User: The target is H-NS/StpA-binding protein 2 from Edwardsiella, or possibly one domain of it: MSTIEFLHKFRKVNNSESLEKLFDHLNYSLHDEKEIINMYRAADHRRAELVSGGQLFDLGCVPKEIWHYVV

The starting binder is a nanobody: QVQLQESGGGLVQAGGSLRLSCAASGSISSILLTGWYRQAPGKEREFVATIFRSGRTIYADSVKGRFTISRDNAKNTVYLQMNSLKPEDTAVYYCAVDLGDGPSDDEDNYYWGQGTQVTVSS

In silico complex, binder last:
């Protein structure tokens, strides 16, 4: 599963609590290194969207300053 | 842009240890992950290990239990501790970072260091 496919899954939820529950579920179930990396990239991207009031960004287009607010 | 400098490579006998360093400088505002990759002559580059911004680590099966990736945020440096080295670990080792500024899954969007040679003699 690619980063964009994981991002589409994460975009089905709209708050940090629901995002982190879905992330934890995927993190438990994934075993392939490339899928884990793709999932983590999508999760960080979605975290950036949520801290920006839910604004959607294309992959690679999160403004640099937003990353300061992503834990 | 970001610059990465690998160091710590060298010649070591089988069973020995080395510690690689990857020092990041320049525009390092937000590193989402740092990874180690290696390429032996005539082979494709292969994944070795990654440390995520959360601190979680993942390893290729061939190095689990022998290699440890770690990070020192004060120095902007990621380390690869390599123990119980084998001749098949001989390769050029590259560090790479994802800054979150490139499209999707392509490792070509990472920022890559120049590499450090590790040679393990039997």
């Amino acid at each position: 599963m690619s980063t964009i496919e994981f991002l589409h899954k994460f975009r089905k939820v709209n708050n940090s609590e629901s995002l982190e529950k879905l992330f934890d579920h995927l993190n438990y179930s994934l075993h392939d290194e490339k899928e884990i990396i793709n999932m983590y990239r999508a999760a960080d991207h979605r975290r950036a969207e949520l801290v920006s009031g839910g604004q959607l960004f294309d992959l690679g287009c999160v403004p640099k300053e937003i990353w300061h607010y992503v834990v | 842009q970001v610059q990465l400098q690998e160091s710590g490579g060298g010649l070591v006998q089988a069973g020995g240890s080395l510690r690689l360093s990857c020092a990041a400088s320049g525009s390092i505002s937000s590193i989402l992950l740092t990874g180690w990759y290696r390429q032996a002559p005539g082979k494709e580059r292969e994944f070795v290990a990654t440390i995520f911004r959360s601190g979680r680590t993942i390893y290729a099966d061939s190095v689990k239990g022998r290699f440890t990736i770690s990070r020192d945020n004060a120095k902007n440096t990621v380390y690869l501790q390599m123990n119980s080295l084998k001749p098949e670990d001989t390769a050029v080792y590259y560090c790479a970072v994802d800054l979150g500024d490139g499209p999707s899954d392509d490792e070509d969007n990472y920022y890559w260091g120049q590499g450090t040679q590790v040679t393990v003699s039997s």

Where does it sit on the target?

Advisor: It covers a mostly helical surface. One target helix presents Glu33, Ile36, Ile37 and Tyr40 to the binder's CDR2 and nearby framework, and Arg41 to CDR3. Target Trp67 meets CDR1. Numbering is sequential along each chain and follows no antibody scheme. All structures and outcomes here are computed predictions, not experimental results.

User: What does I58V, in CDR2, do?

Advisor: It is predicted to be helpful, so this candidate becomes the parent sequence, the best so far and the basis for further changes. Binder Ile58 rests against target Glu33, Ile36 and Ile37; the shorter valine trades Ile36 for Tyr40. Binder Phe47 now reaches target Ile37, and binder Leu33 and Phe52 reach target Arg41, although binder Arg56 loses its hydrogen bonds to target Asn27 and Tyr40. A smaller hydrophobic side chain may let its neighbours settle against the helix.

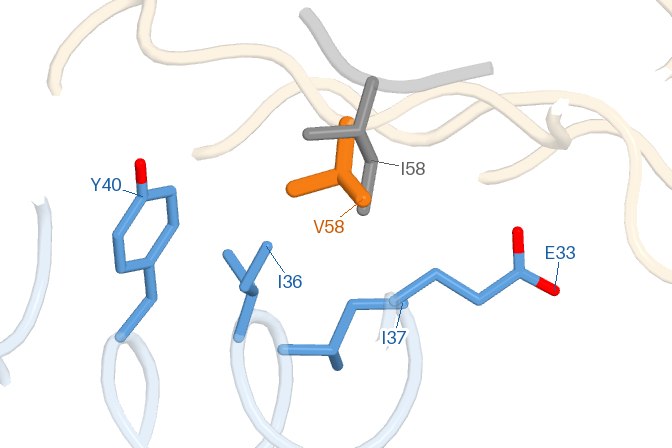
I58V is shown with the old side chain in gray, the new one in orange, and target Glu33, Ile36, Ile37 and Tyr40 in blue. The close-ups each come from a single predicted structure, whose polar contacts are dashed; a bond that most other predictions lack is treated as absent in the text.

User: How does G100L, in CDR3, fare?

Advisor: The change is predicted to be harmless but brings no gain, so the parent sequence stays. Glycine only grazes target Gly60 and Cys61, whereas leucine lies against target Trp67. Meanwhile binder Leu32 leaves that tryptophan for target Arg41, so one hydrophobic contact may simply replace another.

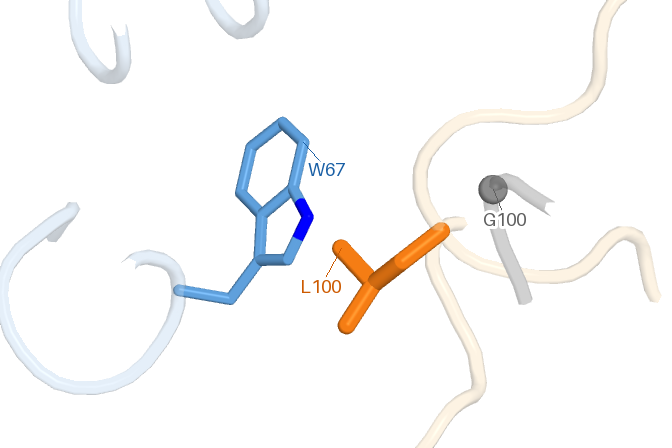
G100L is shown beside target Trp67.

User: And L33I, in CDR1?

Advisor: This one is predicted to be harmful and is dropped. Both leucine and isoleucine lean on target Arg41, and nothing else shifts, so the contacts do not explain the result.

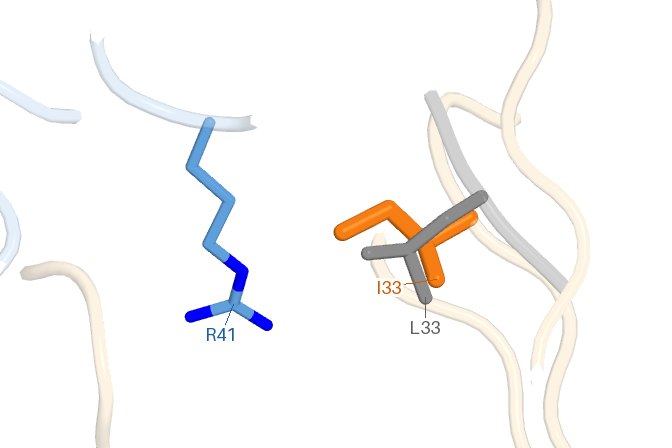
L33I appears with target Arg41.

User: What about D98F, in CDR3?

Advisor: It is predicted to be very harmful. Binder Asp98 forms a salt bridge with target Arg41. Phenylalanine can lie against the arginine but cannot balance its positive charge, which is the likely cost. Binder Asp105 also loses its packing against target Thr3. The aspartate stays.

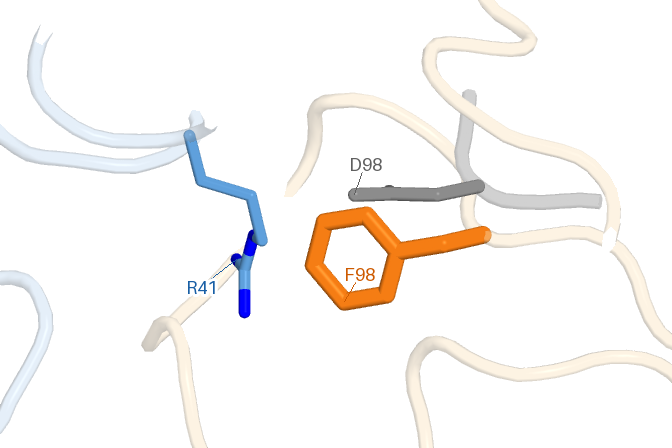
D98F is drawn next to target Arg41.

User: What happens with T50G, in CDR2?

Advisor: The prediction is that it is very harmful, and it is not kept. Binder Thr50 only brushes target Ile37, and glycine has no lasting contact. Despite some gains elsewhere, binder Val58 loses target Ile37, and binder Leu33 and Ser104 lose their contacts with target Arg41. Threonine may support the shape of the binding surface in a way flexible glycine cannot.

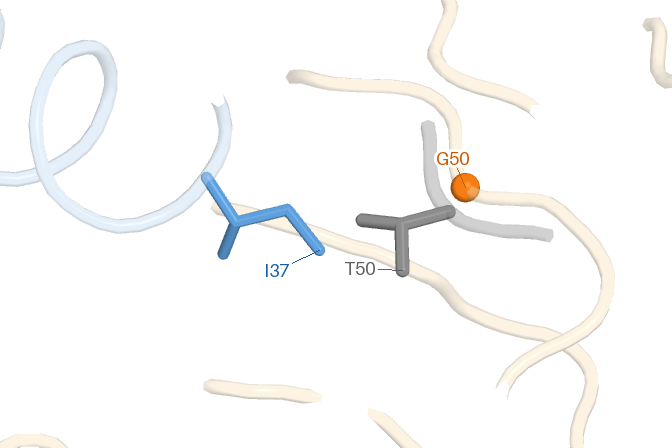
T50G is shown with target Ile37.

User: How about D106L, in CDR3?

Advisor: Predicted to be harmless, it leaves the candidate level with the parent sequence, which stands. The aspartate has no steady partner on the target, and leucine only skims target Arg41. This position seems too peripheral for its charge to matter much.

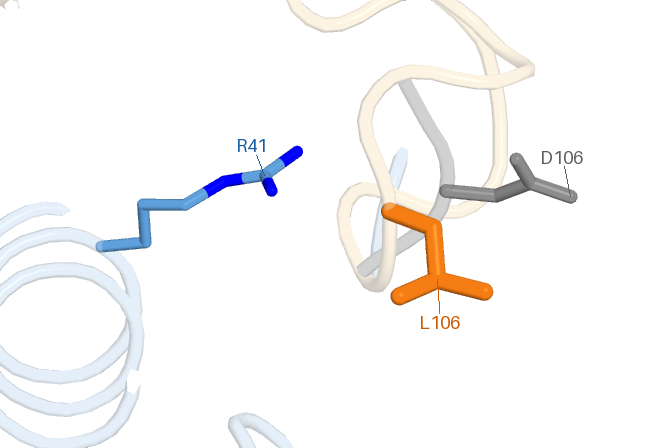
D106L appears alongside target Arg41.

User: What does Y59F, in CDR2, do?

Advisor: It is predicted to be neutral and is not carried forward. Either ring makes only glancing contact with target Glu33, suggesting that the tyrosine hydroxyl adds little to the interface.

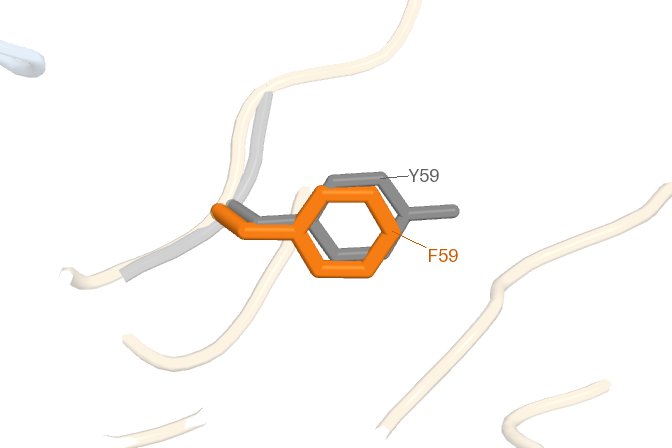
Y59F is shown with no target residue near enough to draw.

User: And V58N, in CDR2?

Advisor: That change is predicted to be very harmful, so valine stays. Binder Val58 fits against target Glu33, Ile37 and Tyr40, while asparagine merely grazes target Ile36. Binder Arg53 also loses a hydrogen bond to the backbone of target Trp67. Asparagine is close to valine in size, so its polar amide is probably a poor match for this largely hydrophobic patch.

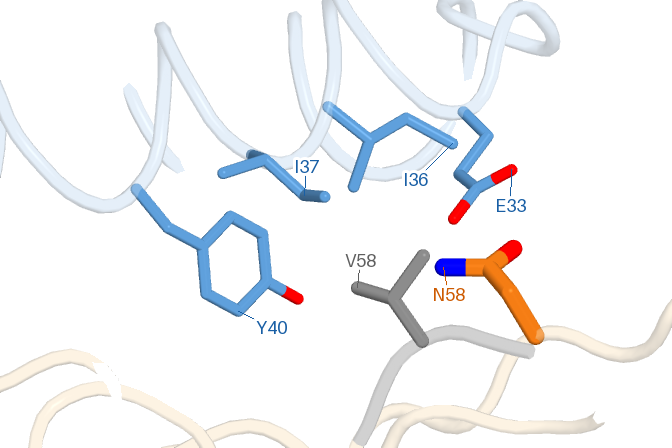
V58N is drawn with target Glu33, Ile36, Ile37 and Tyr40.

User: How does L32A, in CDR1, turn out?

Advisor: It is predicted to be strongly harmful and is discarded. Binder Leu32 rests on target Trp67, but alanine makes no steady contact. Binder Arg53 again loses its hydrogen bond there, and binder Val58 slips from target Glu33 and Ile37 toward Ile36. Leucine's reach to the tryptophan may help hold the whole binder in position.

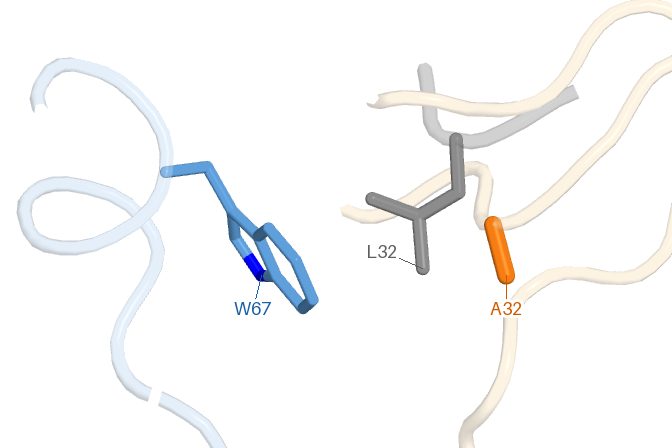
L32A is shown next to target Trp67.

User: What about S30F, in CDR1?

Advisor: The change is predicted to be harmful, and the parent sequence keeps serine. Binder Ser30 sits against target Lys64. Phenylalanine retains that contact and adds target His68, but binder Arg53 loses its packing against target Trp67. The bulky ring may disturb a neighbouring contact worth more than the one it adds.

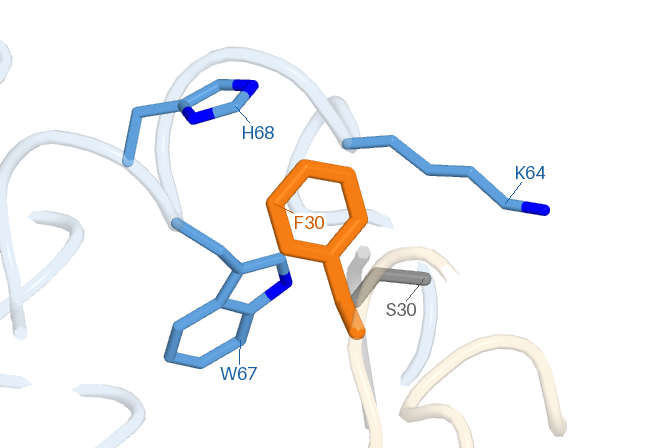
S30F appears with target Lys64, Trp67 and His68.

User: What comes of R53W, in CDR2?

Advisor: It is predicted to be very harmful and is set aside. In the parent sequence, binder Arg53 lies against target Trp67 and hydrogen bonds to its backbone. Tryptophan does the same, so the contacts leave the drop unexplained. A broad, rigid ring may be harder to accommodate here.

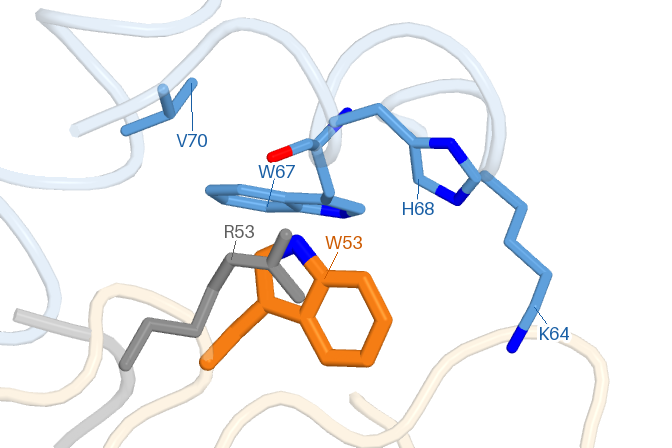
R53W is drawn among target Lys64, Trp67, His68 and Val70.

User: And V58P, in CDR2?

Advisor: Proline here is predicted to be very harmful, so it is not adopted. It keeps valine's contacts with target Ile37 and Tyr40 but loses Glu33. Binder Ser54 gains a hydrogen bond to target Asp44, and binder Arg56 a salt bridge to target Glu20, without making up the difference. Proline restricts the backbone and lacks an amide hydrogen, which could strain this part of the nanobody.

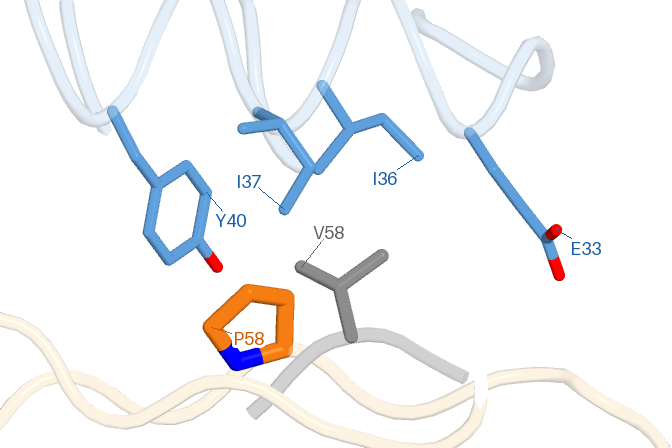
V58P is shown beside target Glu33, Ile36, Ile37 and Tyr40.

User: What does R53I, in CDR2, do?

Advisor: It is predicted to be very helpful, and this candidate becomes the parent sequence. Isoleucine gives up arginine's hydrogen bond to the backbone of target Trp67, but stays against that residue and also meets target Asp44. Next door, binder Ser54 now hydrogen bonds to Asp44 through both backbone and side chain, and binder Ser30 reaches Trp67. Binder Phe52 loses target Arg41, and binder Val58 loses target Glu33. A compact hydrophobic residue plausibly lets the loop seat more closely than either arginine or tryptophan allows.

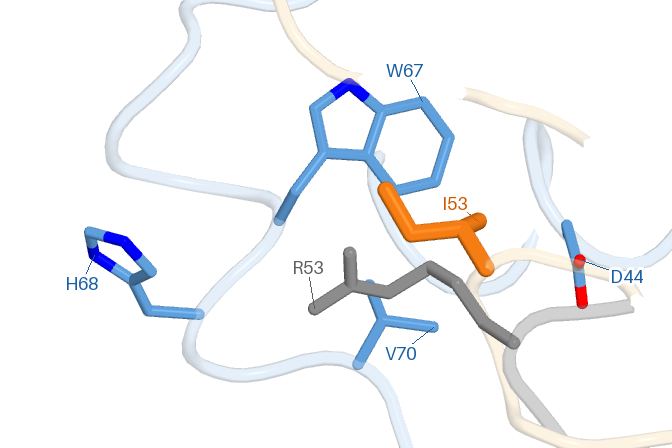
R53I appears with target Asp44, Trp67, His68 and Val70.

User: How about T57W, in CDR2?

Advisor: This is predicted to be harmless, with no advantage, so threonine remains. Both residues only brush target Tyr40. The side chain probably points away from the interface, where extra bulk does little.

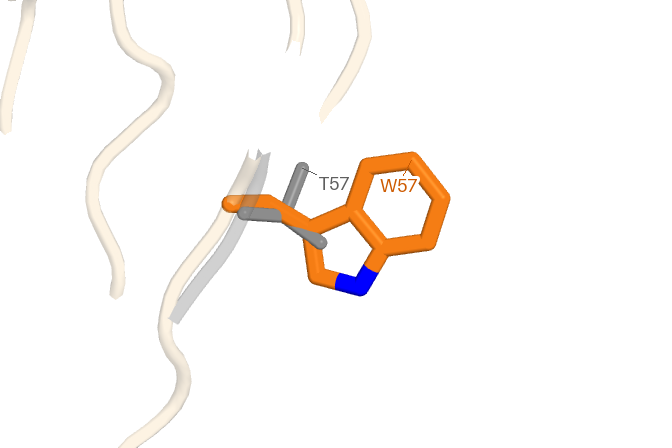
T57W is shown without target residues, as none is close enough to draw.

User: What happens with S30V, in CDR1?

Advisor: The predicted effect is neutral, and the parent sequence is unchanged. Valine lies against target Trp67 as serine does, while binder Leu33 loses target Arg41. The position seems to accept small side chains more readily than phenylalanine, though that comparison spans different parent sequences.

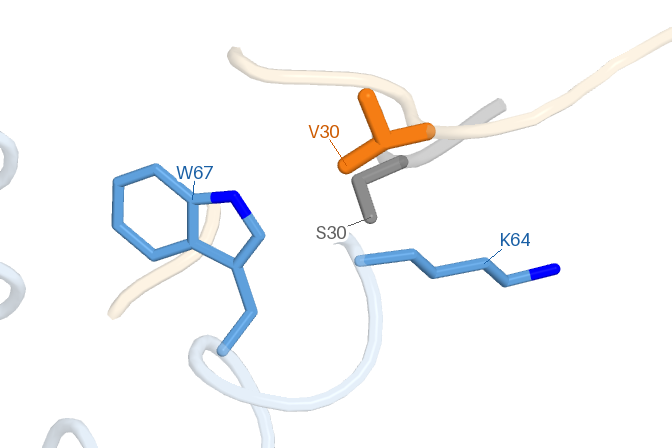
S30V is drawn with target Lys64 and Trp67.

User: And G100S, in CDR3?

Advisor: It is predicted to be helpful and joins the parent sequence. Glycine only skims target Gly60, whereas serine rests against target Trp67. Binder Pro103 gains target Leu59 and Gly60, and binder Ser54 gains target Val71, although binder Leu33 and Tyr110 lose their packing against target Arg41. Leucine at position 100 also reaches Trp67, without benefit, so that contact alone is unlikely to be the reason. Serine may be small enough to share the tryptophan with binder Leu32, though the parent sequences differ here too.

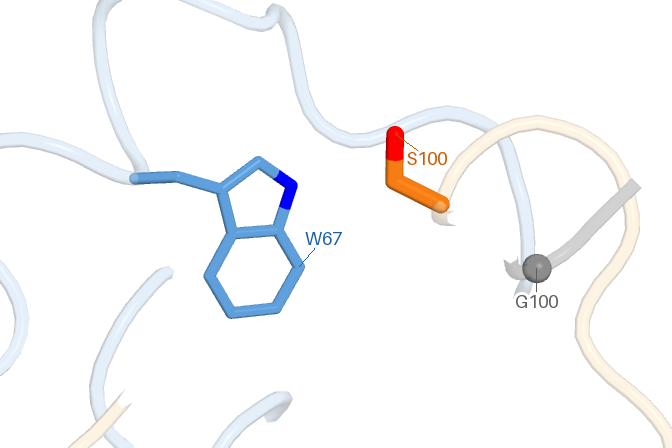
G100S is shown alongside target Trp67.

User: How does Y110H, in CDR3, fare?

Advisor: It is predicted to be harmful, so tyrosine stays. Binder Tyr110 hydrogen bonds to target Arg41, while the shorter histidine finds no steady partner. Binder Leu33 and Phe52 regain Arg41, but binder Ile53 and the Ser54 backbone lose target Asp44, and binder Pro103 loses target Leu59. Tyrosine's reach may help set how both loops sit.

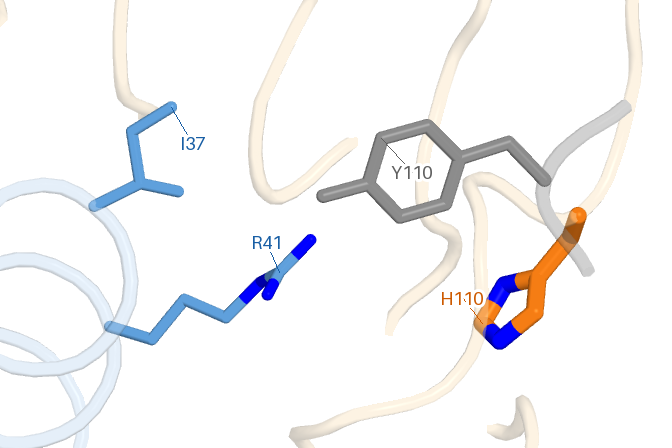
Y110H appears with target Ile37 and Arg41.

User: Which candidate is best overall?

Advisor: The one carrying I58V+R53I+G100S. It is predicted to be far better than the starting design, and its interface is modelled with confidence.

Its sequence is: QVQLQESGGGLVQAGGSLRLSCAASGSISSILLTGWYRQAPGKEREFVATIFISGRTVYADSVKGRFTISRDNAKNTVYLQMNSLKPEDTAVYYCAVDLSDGPSDDEDNYYWGQGTQVTVSS

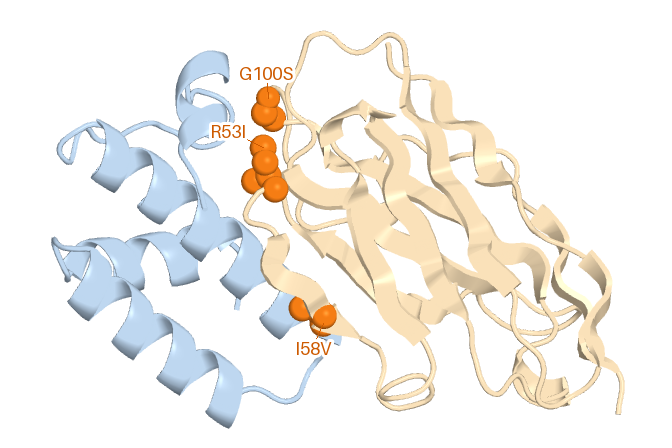
The whole final complex is shown with the target in pale blue, the binder in pale orange, and the side chains changed by I58V+R53I+G100S as orange spheres.

User: What does this target want from a binder?

Advisor: The predictions favor compact hydrophobic side chains in CDR2: valine at 58, beside binder Phe47 and Phe52 on the target's Ile36, Ile37 and Tyr40 patch, and isoleucine at 53, with binder Ser54 hydrogen bonding to target Asp44. Around target Trp67, they favor leucine at binder position 32, serine at 100 and a small residue at 30. Target Arg41 is best served by acidic and hydrogen-bonding partners, namely binder Asp98, Asp105, Tyr110 and the Ser104 backbone.

In the binder, they disfavor large rings at 30 and 53, asparagine or proline at 58, loss of the charge at 98, and shorter side chains at 32 and 110. They also favor keeping Leu33 and Thr50, whose direct contacts understate their apparent importance. Positions 57, 59 and 106 tolerate the changes tried but gain nothing from them.